# Fitting a minibinder to a pentatricopeptide repeat protein

The site on this pentatricopeptide repeat-containing protein from Mesangiospermae poses a mixed chemical problem. Its largely helical surface sets aromatic and aliphatic side chains among charged and polar ones, so a binder must cover the greasy groups without stranding their neighbours away from water.

Target sequence: MVLRQCLPNLATFNVRIQYLVTIRKAWETNKLLVTMHYFGISPDEVTFNLVIKGFCLAEYLEMAKKVYSSLHGKGYNPNSRIYQTMIHYLSIGREFYLAFTMCKDSMKKNWFPSGDTICRLLEGLVKNVNRKDAEVIMMFVRRRIPRCSVKDLKAFKYMLSHTPKYTKDQGANY

Starting 72-residue minibinder: MFSFSPERRKYLIKLAEEFVDFFGEEYKKNGSKSFLSSEELKKLMRDFFKKYGLTPEEIQFAMNILSKIFGL

In silico complex, binder last:
């Protein structure tokens, strides 16, 4: 790289943000965004995807949702990896309605979340919401399977068949 | 129409970074389940910057940066 400029650019900031995401320092990514503004460098879709991933990995879901929502309104399109990350951590954080909605949208775009992510969402829907929404997800899985492993299919079917439906928060054993 | 000297602009950016640290600590302390609406977060920003004797234009400059970062 040419060193004679010595000024940061968008690629330099994105590498630094990626590093902070890797070491789980999500709030430091916010400080880099302030510094980017000082240098007159506008974040791009890659920048925002890294920041969203960082907040998801740090389990700061409200911040991840805020950044995600602002991206939508600015005409930036989340990529398939952001959908995968958001669906996964929304399910862990018990944000099942949003995770379900994003999962459907992802699958309509032919962006199929990993088997582990789908299993986690299915379990969360059946256990905490309703079986009907889990069946909707399975409809997409069955109709658009590129290559769903036998292990994943077995896990999905087991989840639907053996996870008891709740009528209240009485804690029926699974 | 923000006509600040380069040194003043650098100072205002530093204060915005300090707010990020401040808010991060408050967010962690409240278990990340404390939910400030967008209006509550803007109010927290204004209250933070008032302590530094900033002019209304300076507060707006810092708040514009933070609004973009926090998706406001």

Every structure and every effect on binding here is computed rather than measured. Each trial mutates the parent sequence, meaning the best design so far, and is compared with it.

## Trial 1: E17L

Binder E17, in helix 1, lies against target V34 and hydrogen-bonds to target T35. If E17L is made, binding is predicted to be poorer. The variant has no reliable placement, perhaps because leucine cannot replace that hydrogen bond.

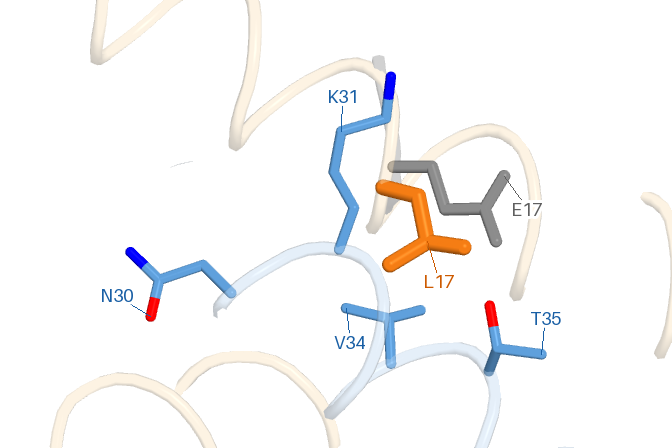
E17L overlaid on the parent pose, with the old side chain gray, the new one orange and target N30, K31, V34 and T35 blue. The close-ups each come from a single predicted structure, whose polar contacts are dashed; a bond that most other predictions lack is treated as absent in the text.

## Trial 2: L66Q+F70D

In binder helix 3, L66 grazes target V34, while F70 rests on target W27 and M63. The L66Q+F70D variant is expected to bind less tightly than the parent sequence. Its pose is uncertain. A carboxylate would plausibly suit that nonpolar patch badly, but either mutation could be responsible.

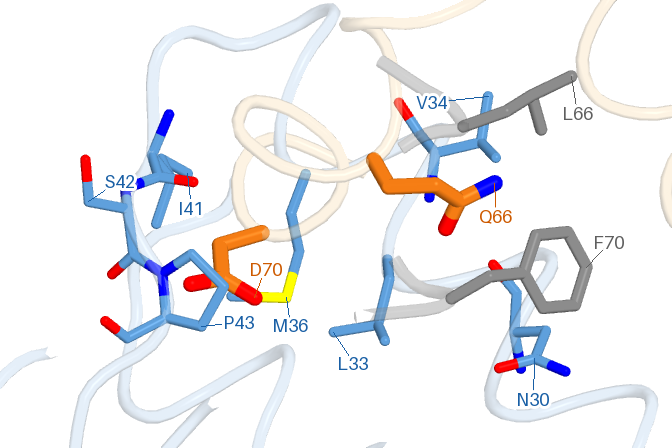
L66Q+F70D overlaid on the parent pose, with target residues including N30, L33 and V34.

## Trial 3: I69F

Binder I69, also in helix 3, sits against target N30, L33 and V34. With I69F, the modelled binder holds the target less firmly. No dependable pose emerges; the ring may be too bulky here.

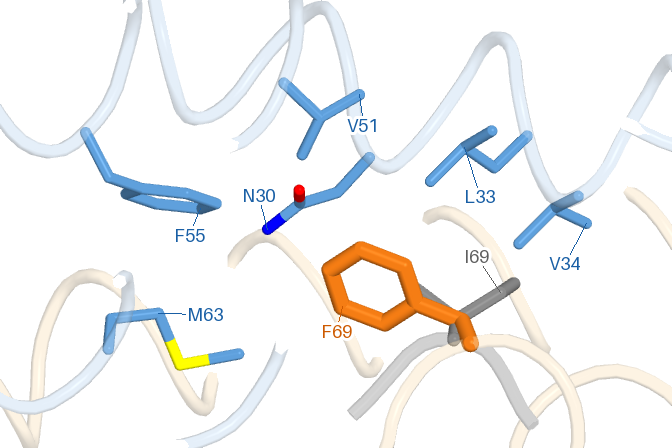
I69F with target residues including N30, L33 and V34.

## Trial 4: I69V

I69V shortens the same isoleucine, which faces target N30, L33 and V34, by one carbon. This pushes predicted binding sharply upward, and the variant becomes the parent sequence. Valine keeps those contacts, while binder I13 gains target V34 and binder D21 nears the like-charged target E28. A smaller side chain probably lets the helices settle together more comfortably.

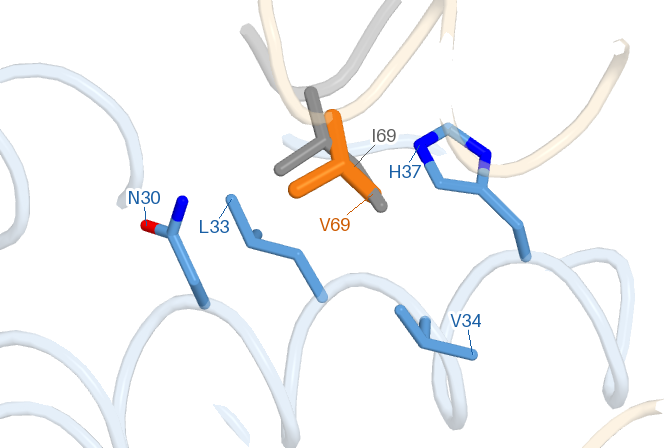
I69V beside target N30, L33, V34 and H37.

## Trial 5: Y27M+F35T

Binder Y27, in helix 1, contacts target W27, Y60 and M63, and the binder's loop residue F35 meets target M63 and K66. In the prediction, Y27M+F35T appears to compromise binding severely. The binder cannot be placed with confidence, suggesting that at least one ring supplies packing that its smaller replacement cannot.

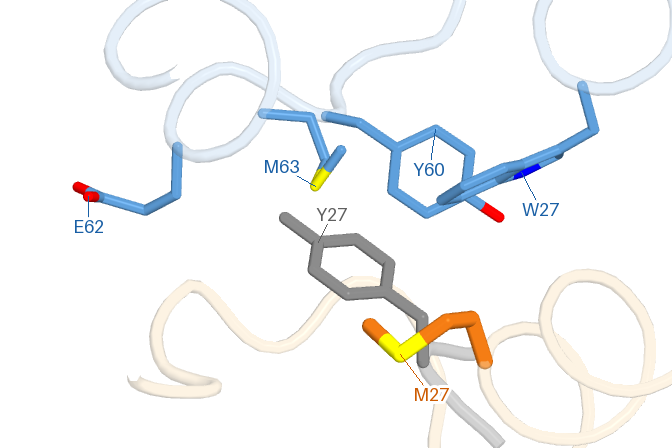
Y27M with target W27, Y60, E62 and M63.

## Trial 6: K33F+V69L

The binder's loop residue K33 brushes target E62, and V69 nestles against target N30, L33 and V34. If K33F+V69L is made, binding is predicted to be much poorer. The pose is unresolved. Leucine may crowd the spot that valine fits, although K33F could also contribute.

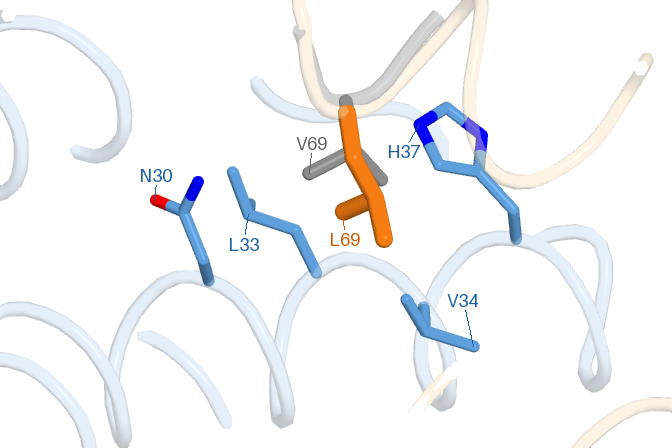
V69L overlaid on the parent pose, with target N30, L33, V34 and H37.

## Trial 7: P6Q+I13V

In binder helix 1, P6 just reaches target Y38, and I13 covers target V34 and Y38. The P6Q+I13V variant is expected to bind more tightly, and both mutations carry forward.

Q6 remains marginal, and V13 keeps only target Y38. Binder F61 now meets that ring too, while binder F70 leaves target M63. The shorter valine may allow repacking around the tyrosine, but neither mutation is tested alone.

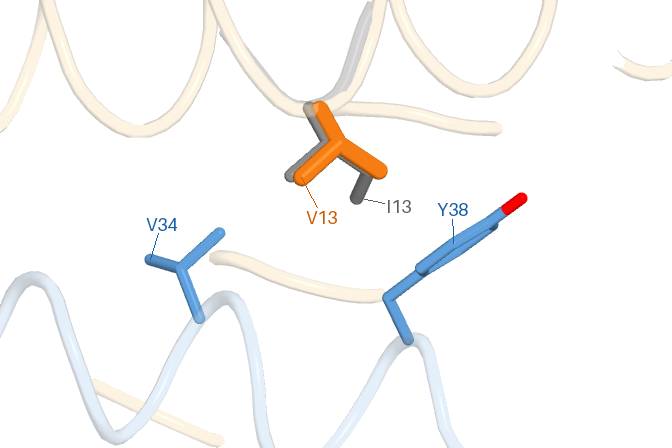
I13V beside target V34 and Y38.

## Trial 8: L66F

Binder L66 makes only glancing contact with target V34. With L66F, the modelled binder holds the target far less firmly. F66 finds no lasting partner on the target, although binder I65 gains target H37 and binder F70 gains target N30. These contacts do not explain the loss; the ring might disturb the binder's own packing.

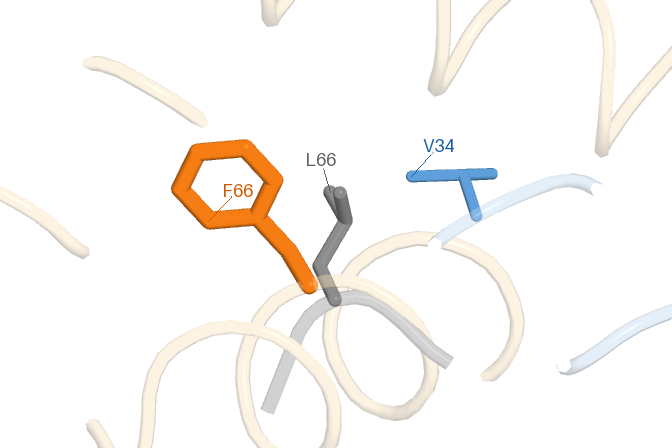
L66F with target V34.

## Trial 9: K33D

K33D reverses the charge of the binder lysine that skims target E62. This pushes computed binding downward. D33 makes no steady contact, binder S32 and F61 lose target Y60 and Y38 respectively, and binder F70 regains target M63. Repulsion from the glutamate may shift the loop.

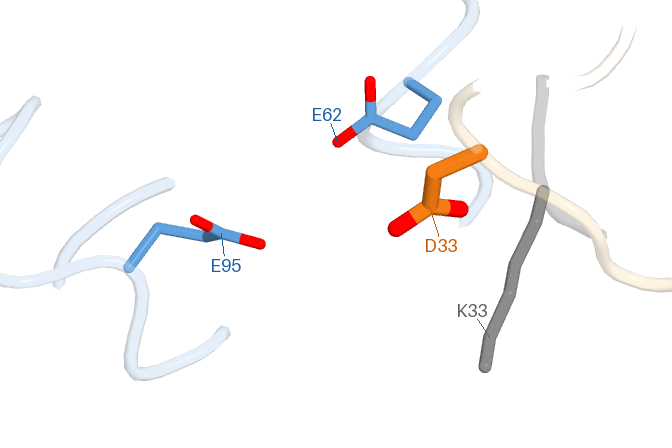
K33D with target E62 and E95.

## Trial 10: D21S+K28Y

In binder helix 1, D21 forms a salt bridge with target K31 close to target E28, and K28 leans on target Y60. D21S+K28Y appears to weaken predicted binding greatly. No trustworthy pose results. Losing the salt bridge is a plausible cause, though the new tyrosine may also fit poorly.

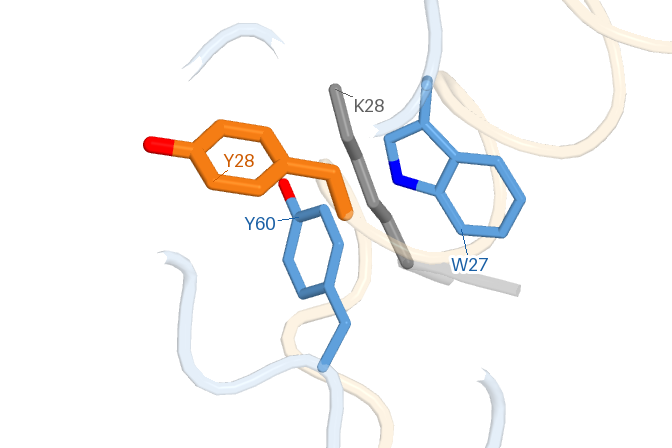
K28Y with target W27 and Y60.

## Trial 11: R9Q+G24A

Binder R9 and G24, both in helix 1, scarcely reach target Y38 and W27 respectively. If R9Q+G24A is made, binding is predicted to be better, and both join the parent sequence.

Q9 and neighbouring K10 now pack against target Y38, and A24 against target W27, while binder V20 loses target N30 and binder S32 loses target Y60. Alanine offers the indole a methyl group and generally steadies a helix, which may help, but the mutations' contributions cannot be separated.

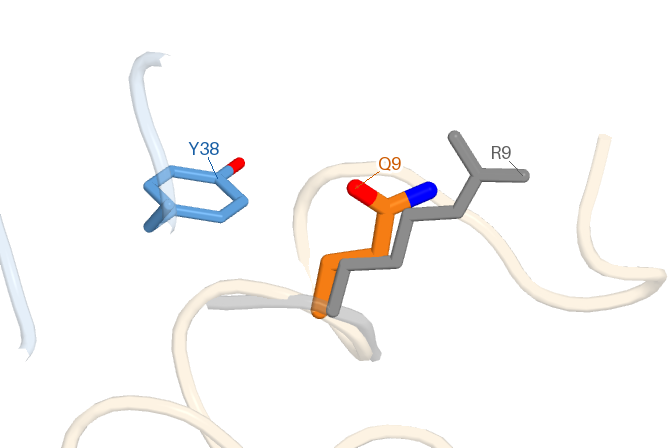
R9Q beside target Y38.

## Trial 12: S34L

The binder's loop residue S34 has no persistent contact with the target. The S34L variant is expected to bind about as well as the parent sequence, which is retained. Leucine finds no partner either, probably explaining the indifference, although binder F35 loses target K66.

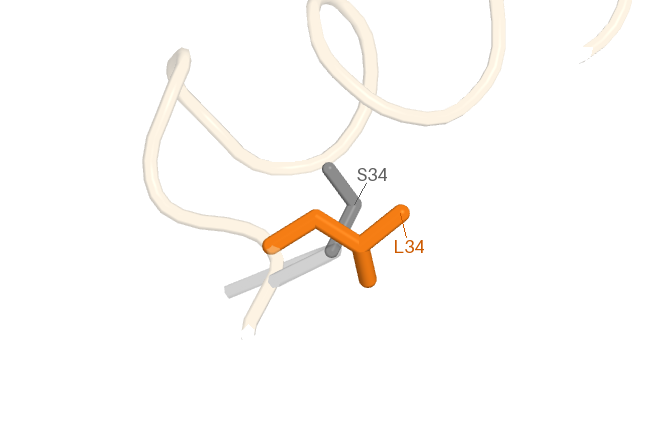
S34L, with no target residue near enough to draw.

## Trial 13: K10I+I65W

Binder K10 lies against target Y38, and I65, in helix 3, spans target V34 and Y38. With K10I+I65W, the modelled binder holds the target less firmly. I10 keeps its contact, while W65 trades target V34 for H37. Binder Q9 gains a hydrogen bond to target Y38, and binder S32 regains target Y60. Tryptophan may be too large to sit against the target valine, though K10I could share the blame.

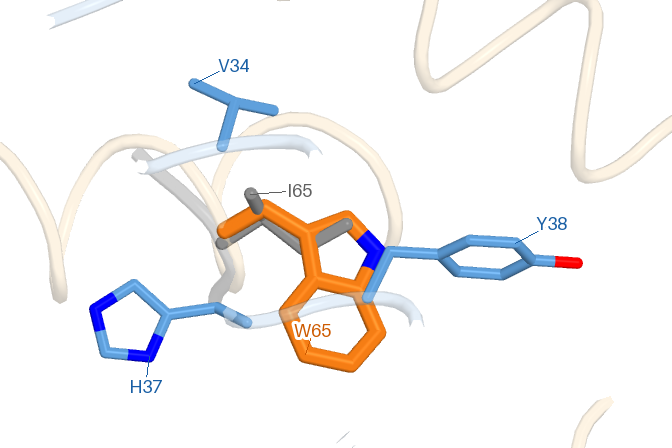
I65W with target V34, H37 and Y38.

## Trial 14: D21N+F61A

Binder D21 pairs with target K31, and F61, in helix 3, touches target Y38. Basically, D21N+F61A pushes predicted binding steeply downward. N21 still contacts and hydrogen-bonds to the lysine, A61 loses touch with the target, and binder I65 gains target H37. The missing charge, the missing ring or both probably account for the drop.

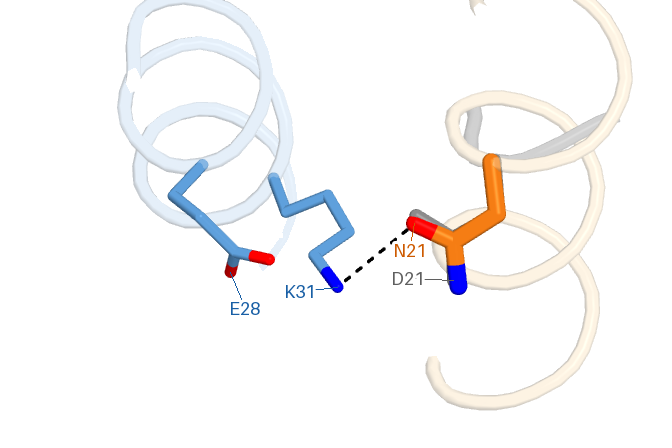
D21N with target E28 and K31.

## Trial 15: L36F+V69S

The binder's loop residue L36 makes no stable contact, whereas V69 meets target N30, L33 and V34. In the prediction, L36F+V69S appears to compromise binding.

S69 hydrogen-bonds to target N30 and still touches target L33 and V34. F36 grazes target K66, which binder F35 loses; binder V20 gains target W27 and N30, and binder S32 gains target Y60. Serine's hydrogen bonds may not repay the cost of burying a hydroxyl, but the loop mutation clouds that reading.

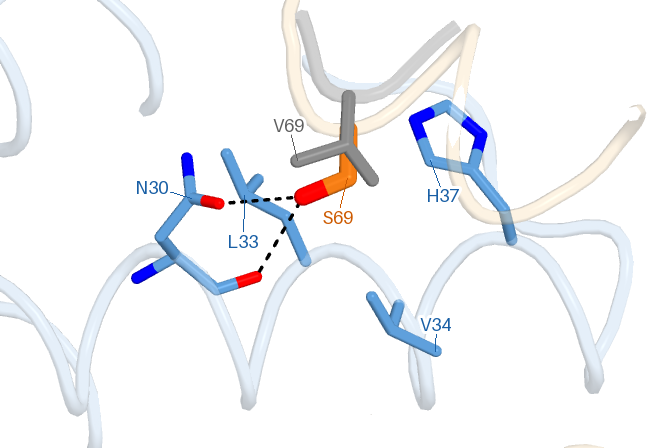
V69S with target N30, L33, V34 and H37.

## What this target wants

The best design comes from trial 11 and carries P6Q+R9Q+I13V+G24A+I69V. It is predicted to bind far better than the start, with a confidently modelled interface.

Final sequence: MFSFSQERQKYLVKLAEEFVDFFAEEYKKNGSKSFLSSEELKKLMRDFFKKYGLTPEEIQFAMNILSKVFGL

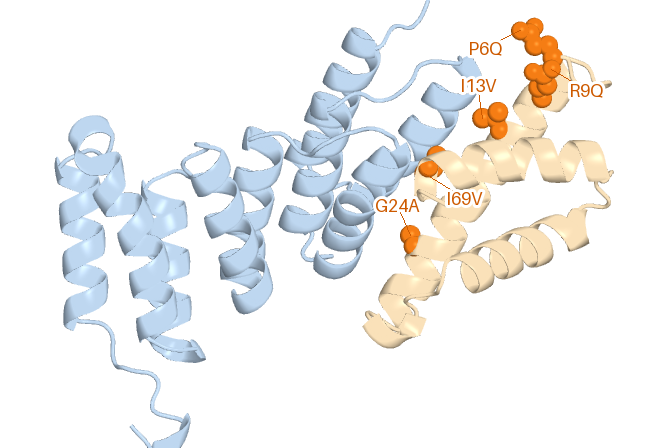
The final complex, with the target pale blue, the binder pale orange and side chains changed from the start as orange spheres.

The predictions favor a small hydrophobic side chain at binder position 69, facing target N30, L33 and V34; valine there is the only gain traced to a single mutation. They also favor keeping binder E17 to hydrogen-bond with target T35.

Paired mutations suggest the rest less directly: an acid at binder position 21 for target K31, aromatic Y27 and small A24 against target W27, and phenylalanines retained at binder positions 35 and 70. Target Y38 is best surrounded by binder Q9, K10, V13, F61 and I65.

On the binder, the predictions disfavor phenylalanine at 66 or 69 and aspartate at 33, and, more tentatively, tryptophan at 65 and leucine or serine at 69.